User: The target is Enterocin A Immunity: MGIQNEICTDLLDELNIVKDSDETIMTLKVKNAINEIINRRSYPSHFTNDDIERDLKKLYSNIHDLALYDYNQIGAEGQTSHSSNGTSRTWKDREDCLKGVFAWAGF

The starting nanobody, numbered sequentially along the chain, is: QVQLQESGGGLVQAGGSLRLSCAASGSTSSIILMGWYRQAPGKQRELVAVIQDTGTVYADSVKGRFTISRDNAKNTVYLQMDSLRPEDTAVYYCNAFASGPLFADYWGQGTQVTVSS

Predicted starting complex, target first:
């Protein structure tokens, strides 16, 4: 039903994640991605939970990609600290996940 | 709406133990994660442990010393803290993340844990 469960289920399936601790890590990353996107959207105070959920479903790819990006960063952090050329790619790739996510401008 | 009620903080000698409790009430069926975060003076709040059903995640600094557990009948999570060190001194916050109609983090008021050397 909810976007959190949909994205988390999809990511667990995509990565074939079966270990309980890894499932919990993914759930945490999806939670953090949703919270960051809600903060950026700055929904009006009159928005209901259904309004917010409906908008978040339109932002499925942003949430999915951001959570996936942050999940993969856990495994890559030890490597990139010894790699001199990784900085621009990592930084730009994360911001690509947030492309088109602006403060709500309407109603 | 979820309300969180924490207990169990205090002053303890290094090497000692404490058990924190956090009881959740209200719309608890929407909770998908519960856990503990901590914040030492001058530092950012950091994850200590989270639990989802049977899956658990711990910060590296507490692995093997802290155990998170949950009593589903009481909607209560516990943090058993053993082999405490002075660097564990912080305000510990209970957290619940709810999914469904409202995506929200709920936070307890925090409980001080002070570990003296």

Expert: All structures and mutation effects here are computed predictions, not measurements.

User: The first candidate combines p.Val50Arg and p.Phe103Tyr in the nanobody. Val50 grazes target Thr24, while Phe103 in CDR3 packs against target Ile3, Gln4, Ile34, Glu53 and Leu56. What happens?

Expert: The pair is predicted to be severely damaging, so the starting design remains the reference. No reliable pose emerges, and neither mutation can be singled out.

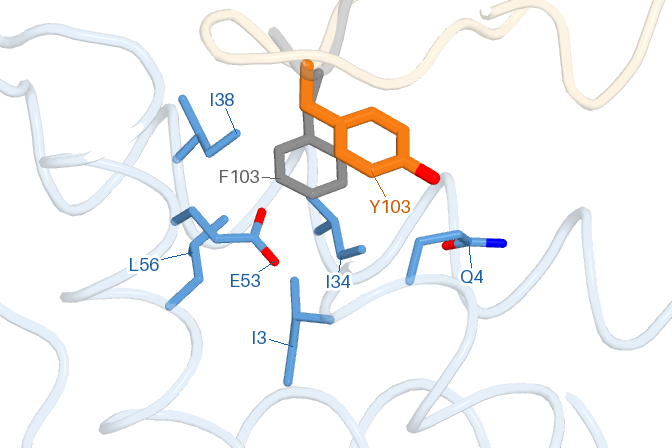
p.Phe103Tyr overlaid on the reference pose near target Ile3, Gln4 and Glu53, with the old side chain gray, the new one orange and target residues blue. The close-ups each come from a single predicted structure, whose polar contacts are dashed; the text follows the consensus of the predictions, so the two can differ.

User: What about p.Phe103Tyr with p.Leu33Gly? Leu33 in CDR1 rests on target Thr27 and Leu28.

Expert: This candidate is far inferior by the score, and its placement is uncertain. Glycine may leave a hydrophobic gap, but the two effects cannot be separated.

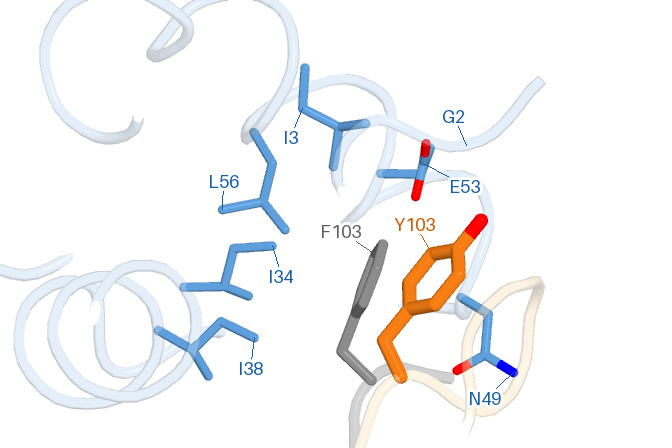
p.Phe103Tyr overlaid on the reference pose near target Ile34, Glu53 and Leu56.

User: Phe97 in CDR3 lies against target Lys31. How does p.Phe97Leu fare?

Expert: It is predicted to be tolerated, with no clear gain, so the reference stays. Leucine still touches Lys31, suggesting that this contact needs no aromatic ring. Elsewhere, two packing contacts appear and a hydrogen bond disappears.

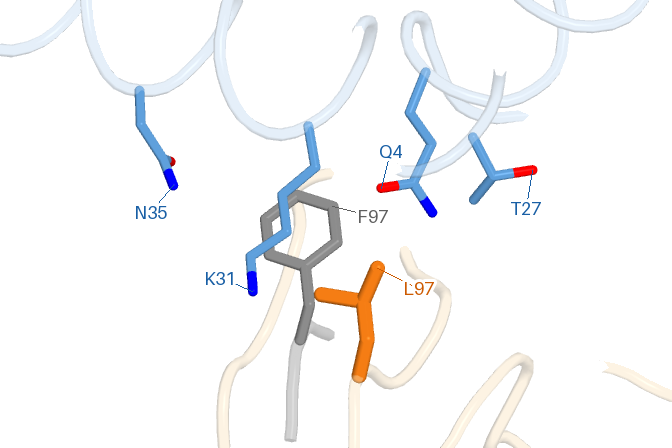
p.Phe97Leu near target Thr27, Lys31 and Asn35.

User: And p.Phe97Leu with p.Gln52Tyr? Gln52 in CDR2 touches target Thr24 and Thr27, hydrogen-bonding to the latter.

Expert: Predicted binding weakens sharply, with no dependable pose. Since Leu97 alone is tolerated, Tyr52 is the likely cause, perhaps being too bulky to preserve that bond.

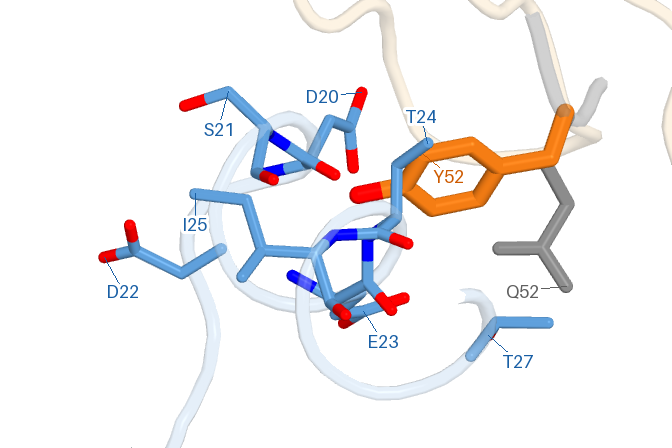
p.Gln52Tyr overlaid on the reference pose near target Thr24 and Thr27.

User: What does p.Leu33Ala do alone, shortening the side chain that meets target Thr27 and Leu28?

Expert: It is predicted to destabilize the complex greatly, and no convincing pose remains. Leucine's nonpolar bulk probably matters, which could also explain the Gly33 result.

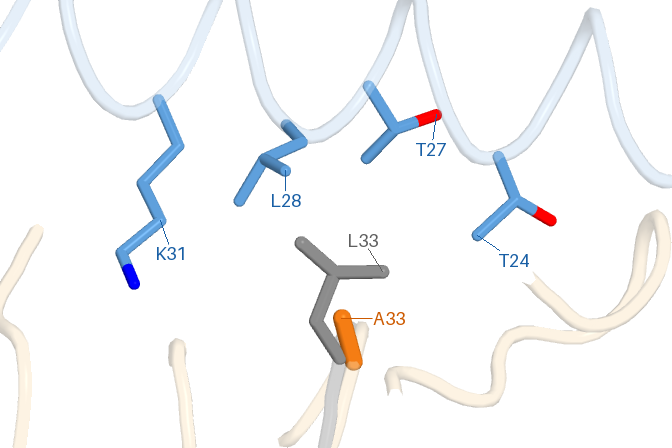
p.Leu33Ala overlaid on the reference pose near target Thr27 and Leu28.

User: Next come p.Ser99Ile and p.Leu102Gly in CDR3. Ser99 brushes target Gln4, and Leu102 packs against target Asn49.

Expert: Together they are inferior by the score. Without a trustworthy pose, contacts cannot show why or which mutation is responsible.

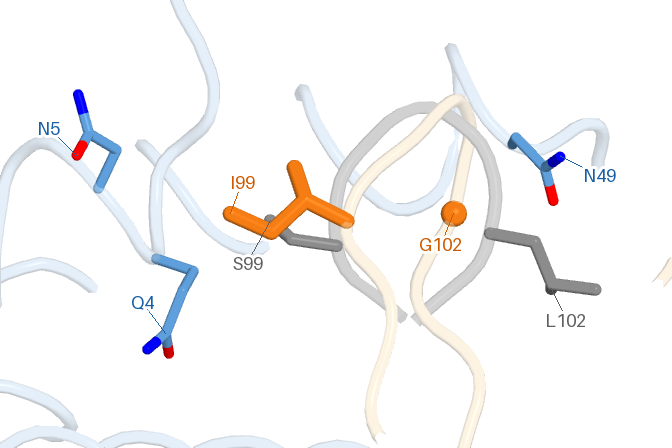
p.Ser99Ile and p.Leu102Gly overlaid on the reference pose near target Gln4 and Asn49.

User: The backbone of Gly55 in CDR2 hydrogen-bonds to target Thr24. What follows from p.Gly55Tyr?

Expert: The mutation is predicted to be highly damaging, leaving the binding pose unresolved. A ring may not fit where the backbone comes so close to the target.

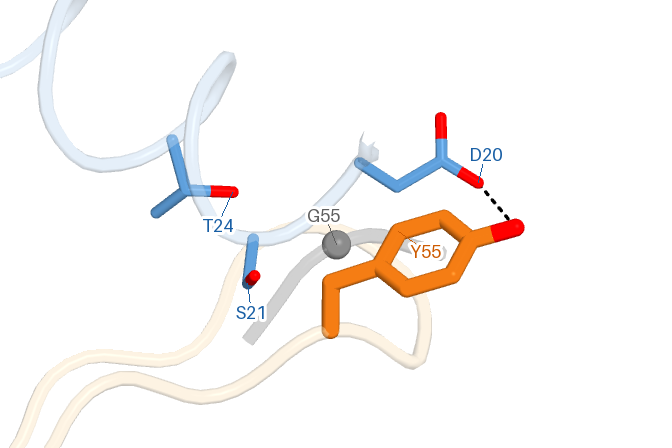
p.Gly55Tyr near target Asp20, Ser21 and Thr24.

User: What about p.Gly100Ser with p.Phe103Tyr? Gly100 only skims target Glu53, which Phe103 also contacts.

Expert: This pair is predicted to strengthen binding greatly and becomes the reference. Ser100 makes no consistent target contact. Tyr103 keeps the ring's packing and adds hydrogen bonds to target Glu53 and the backbone of target Gln4. Its hydroxyl plausibly suits this partly polar pocket, although neither mutation is tested alone. The earlier losses with Tyr103 may therefore reflect the accompanying Arg50 and Gly33.

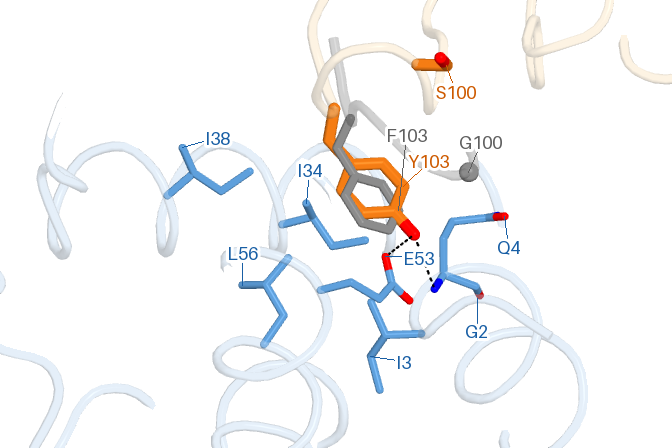
p.Gly100Ser and p.Phe103Tyr near target Gln4, Ile34 and Glu53.

User: On this reference, how does p.Phe97Trp alter the contact with target Lys31?

Expert: It is superior by the score and is carried forward. Tryptophan keeps Lys31, reaches target Gln4 and Ile34, and hydrogen-bonds to target Asn35. The larger ring and its NH donor probably provide what phenylalanine and leucine cannot.

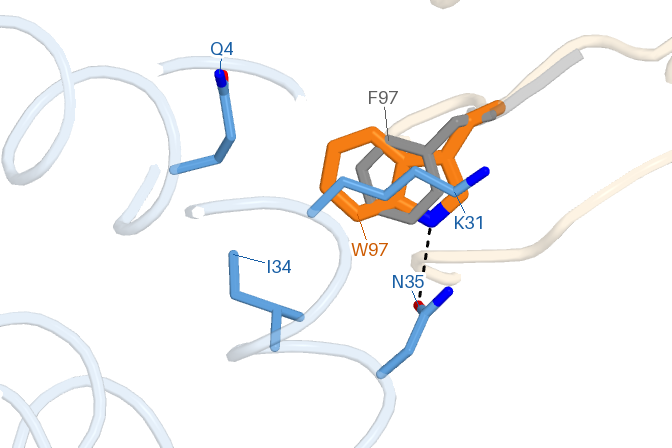
p.Phe97Trp near target Gln4, Lys31, Ile34 and Asn35.

User: Leu102 now packs against target Ile52. What about p.Leu102Gly by itself?

Expert: The change is predicted to be advantageous and joins the reference. Gly102 gives up that packing but forms a backbone hydrogen bond to target Asn49, perhaps because glycine lets the loop settle closer. Its earlier loss may reflect Ile99 or the different background.

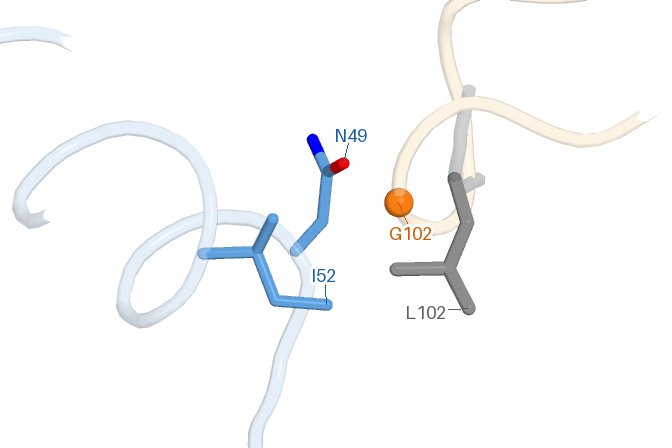
p.Leu102Gly near target Asn49 and Ile52.

User: The next candidate has p.Thr56Val and p.Tyr103Arg. Thr56 lightly touches target Ser21 and Thr24, while Tyr103 holds its two hydrogen bonds in a pocket that now includes target Ile38.

Expert: The complex is predicted to be strongly destabilized, so the reference stands. Val56 keeps the same faint contacts, but Arg103 merely grazes target Ile38, Asn49 and Ile52, and Trp97 loses its bond to target Asn35. The vacated pocket is the likelier cause, though the mutations are not separated.

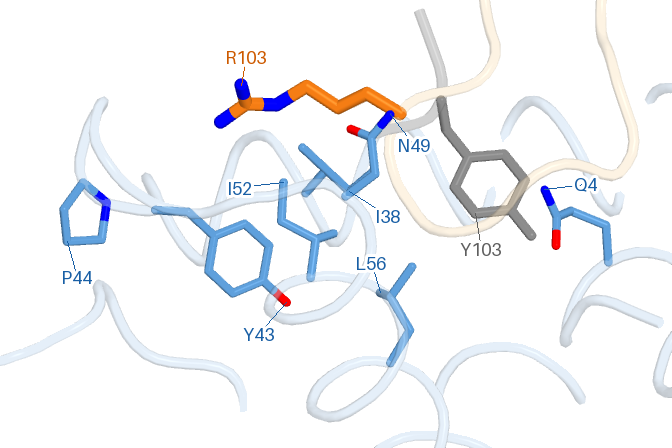
p.Tyr103Arg near target Ile38, Asn49 and Ile52.

User: Val57 in CDR2 sits against target Thr24, Ile25 and Leu28. What does p.Val57Ile do?

Expert: It is predicted to weaken binding and is not kept. Isoleucine retains Thr24 and Ile25 but trades Leu28 for target Ser21. The extra carbon may shift it off the hydrophobic patch.

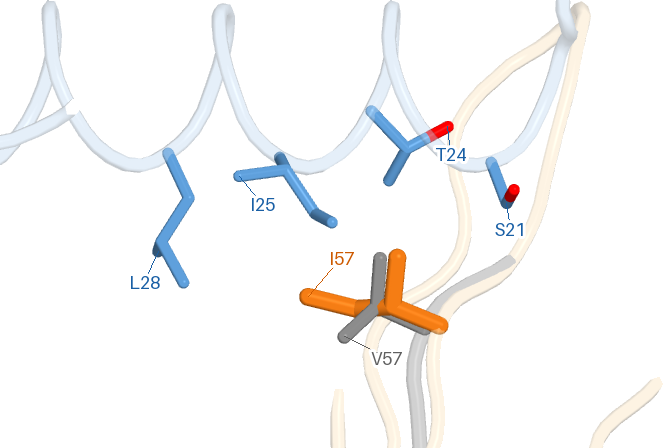
p.Val57Ile near target Ser21, Thr24, Ile25 and Leu28.

User: Asp105 in CDR3 forms a salt bridge with target Lys31 and a hydrogen bond with target Asn35. And p.Asp105His?

Expert: By the score it is far inferior, with no credible pose. Histidine lacks the negative charge that pairs with lysine, which likely explains the loss.

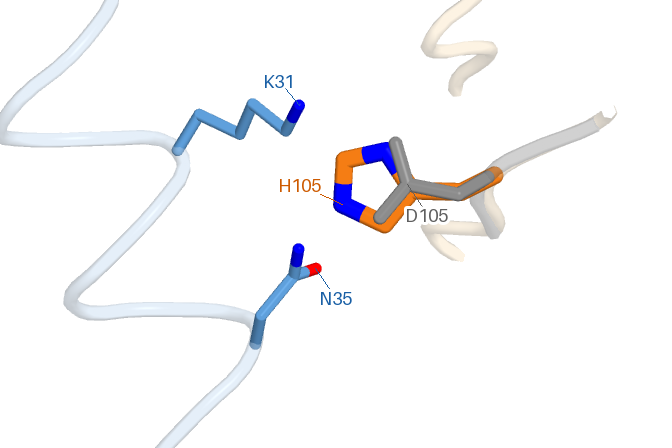
p.Asp105His overlaid on the reference pose near target Lys31 and Asn35.

User: What about p.Gly55Gln, at the backbone contact with target Thr24?

Expert: A large drop in binding is predicted. Gln55 touches target Asp20 but loses the backbone bond. Nanobody Gln52 also stops packing on Thr24, and nanobody Thr54 loses a hydrogen bond to target Glu23. Taken with Tyr55, this suggests that the turn needs glycine's small size or flexibility.

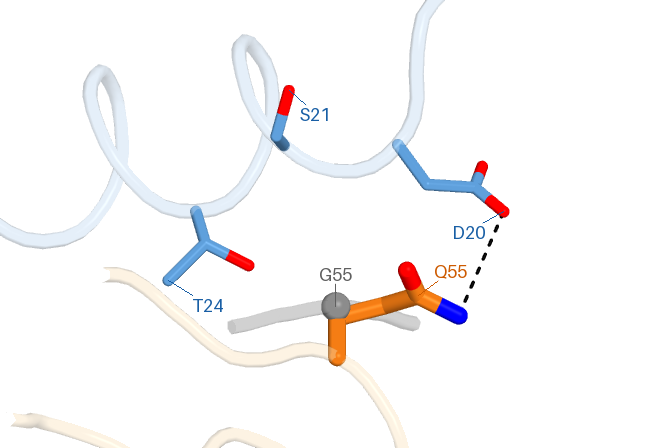
p.Gly55Gln near target Asp20, Ser21 and Thr24.

User: How does p.Tyr103Thr fare, swapping the pocket's hydrogen-bonding ring for a small side chain with a hydroxyl?

Expert: It is predicted to be damaging. Thr103 packs only against target Ile38, both tyrosine hydrogen bonds vanish, and Trp97 loses target Asn35. A hydroxyl is apparently insufficient without the ring's reach and bulk.

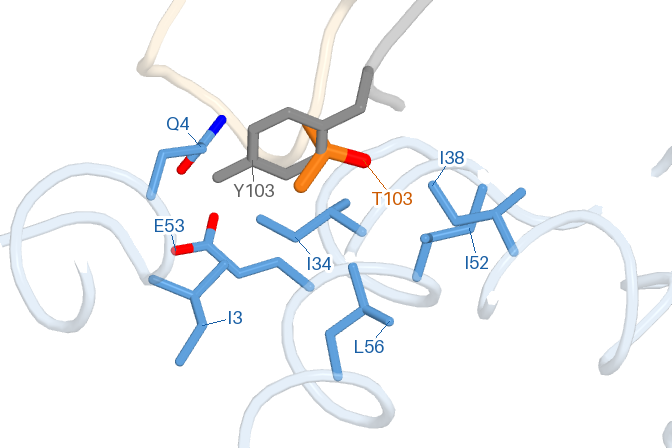
p.Tyr103Thr near target Ile34, Ile38 and Glu53.

User: Ser100 now just brushes target Asn49. What about p.Ser100Leu?

Expert: This candidate is inferior by the score, and the reference is unchanged. Leu100 packs against Asn49 and Tyr103 gains a bond to the backbone of target Ile3, while Thr54 loses its bond to target Glu23. These contacts do not clearly explain the result.

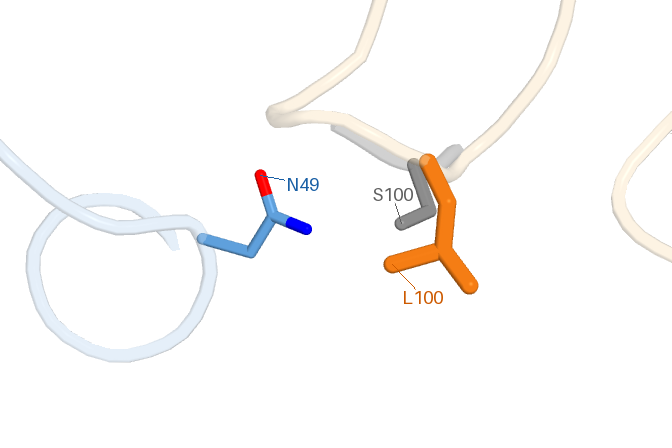
p.Ser100Leu near target Asn49.

User: Which design is best overall?

Expert: The one carrying p.Phe97Trp, p.Gly100Ser, p.Leu102Gly and p.Phe103Tyr is far superior to the start by the score, and its interface is confidently predicted.

Its sequence is: QVQLQESGGGLVQAGGSLRLSCAASGSTSSIILMGWYRQAPGKQRELVAVIQDTGTVYADSVKGRFTISRDNAKNTVYLQMDSLRPEDTAVYYCNAWASSPGYADYWGQGTQVTVSS

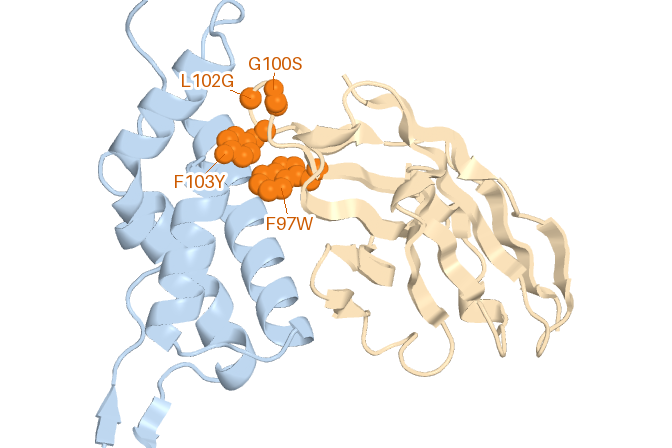
The whole final complex, with the target pale blue, the nanobody pale orange and side chains that differ from the start as orange spheres.

User: What does this target want from a binder?

Expert: The predictions favor large rings that both pack and hydrogen-bond against its helices. In CDR3, Tyr103 fills the pocket of target Ile3, Gln4, Ile34, Ile38, Glu53 and Leu56, and Trp97 covers target Lys31 and bonds to target Asn35. They also favor a negative charge at nanobody position 105 opposite Lys31, and, in this background, serine over leucine at 100 and glycine at 102 for a backbone bond to target Asn49.

Along target Thr24 to Leu28, they favor the nanobody's original fit: hydrophobic Leu33 and Val57, hydrogen-bonding Gln52, and Gly55. They argue against shrinking position 33, enlarging 55 or 57, removing the charge at 105 or losing the ring at 103. Arg50, Tyr52 and Ile99 are also suspect, though each appears only alongside another mutation.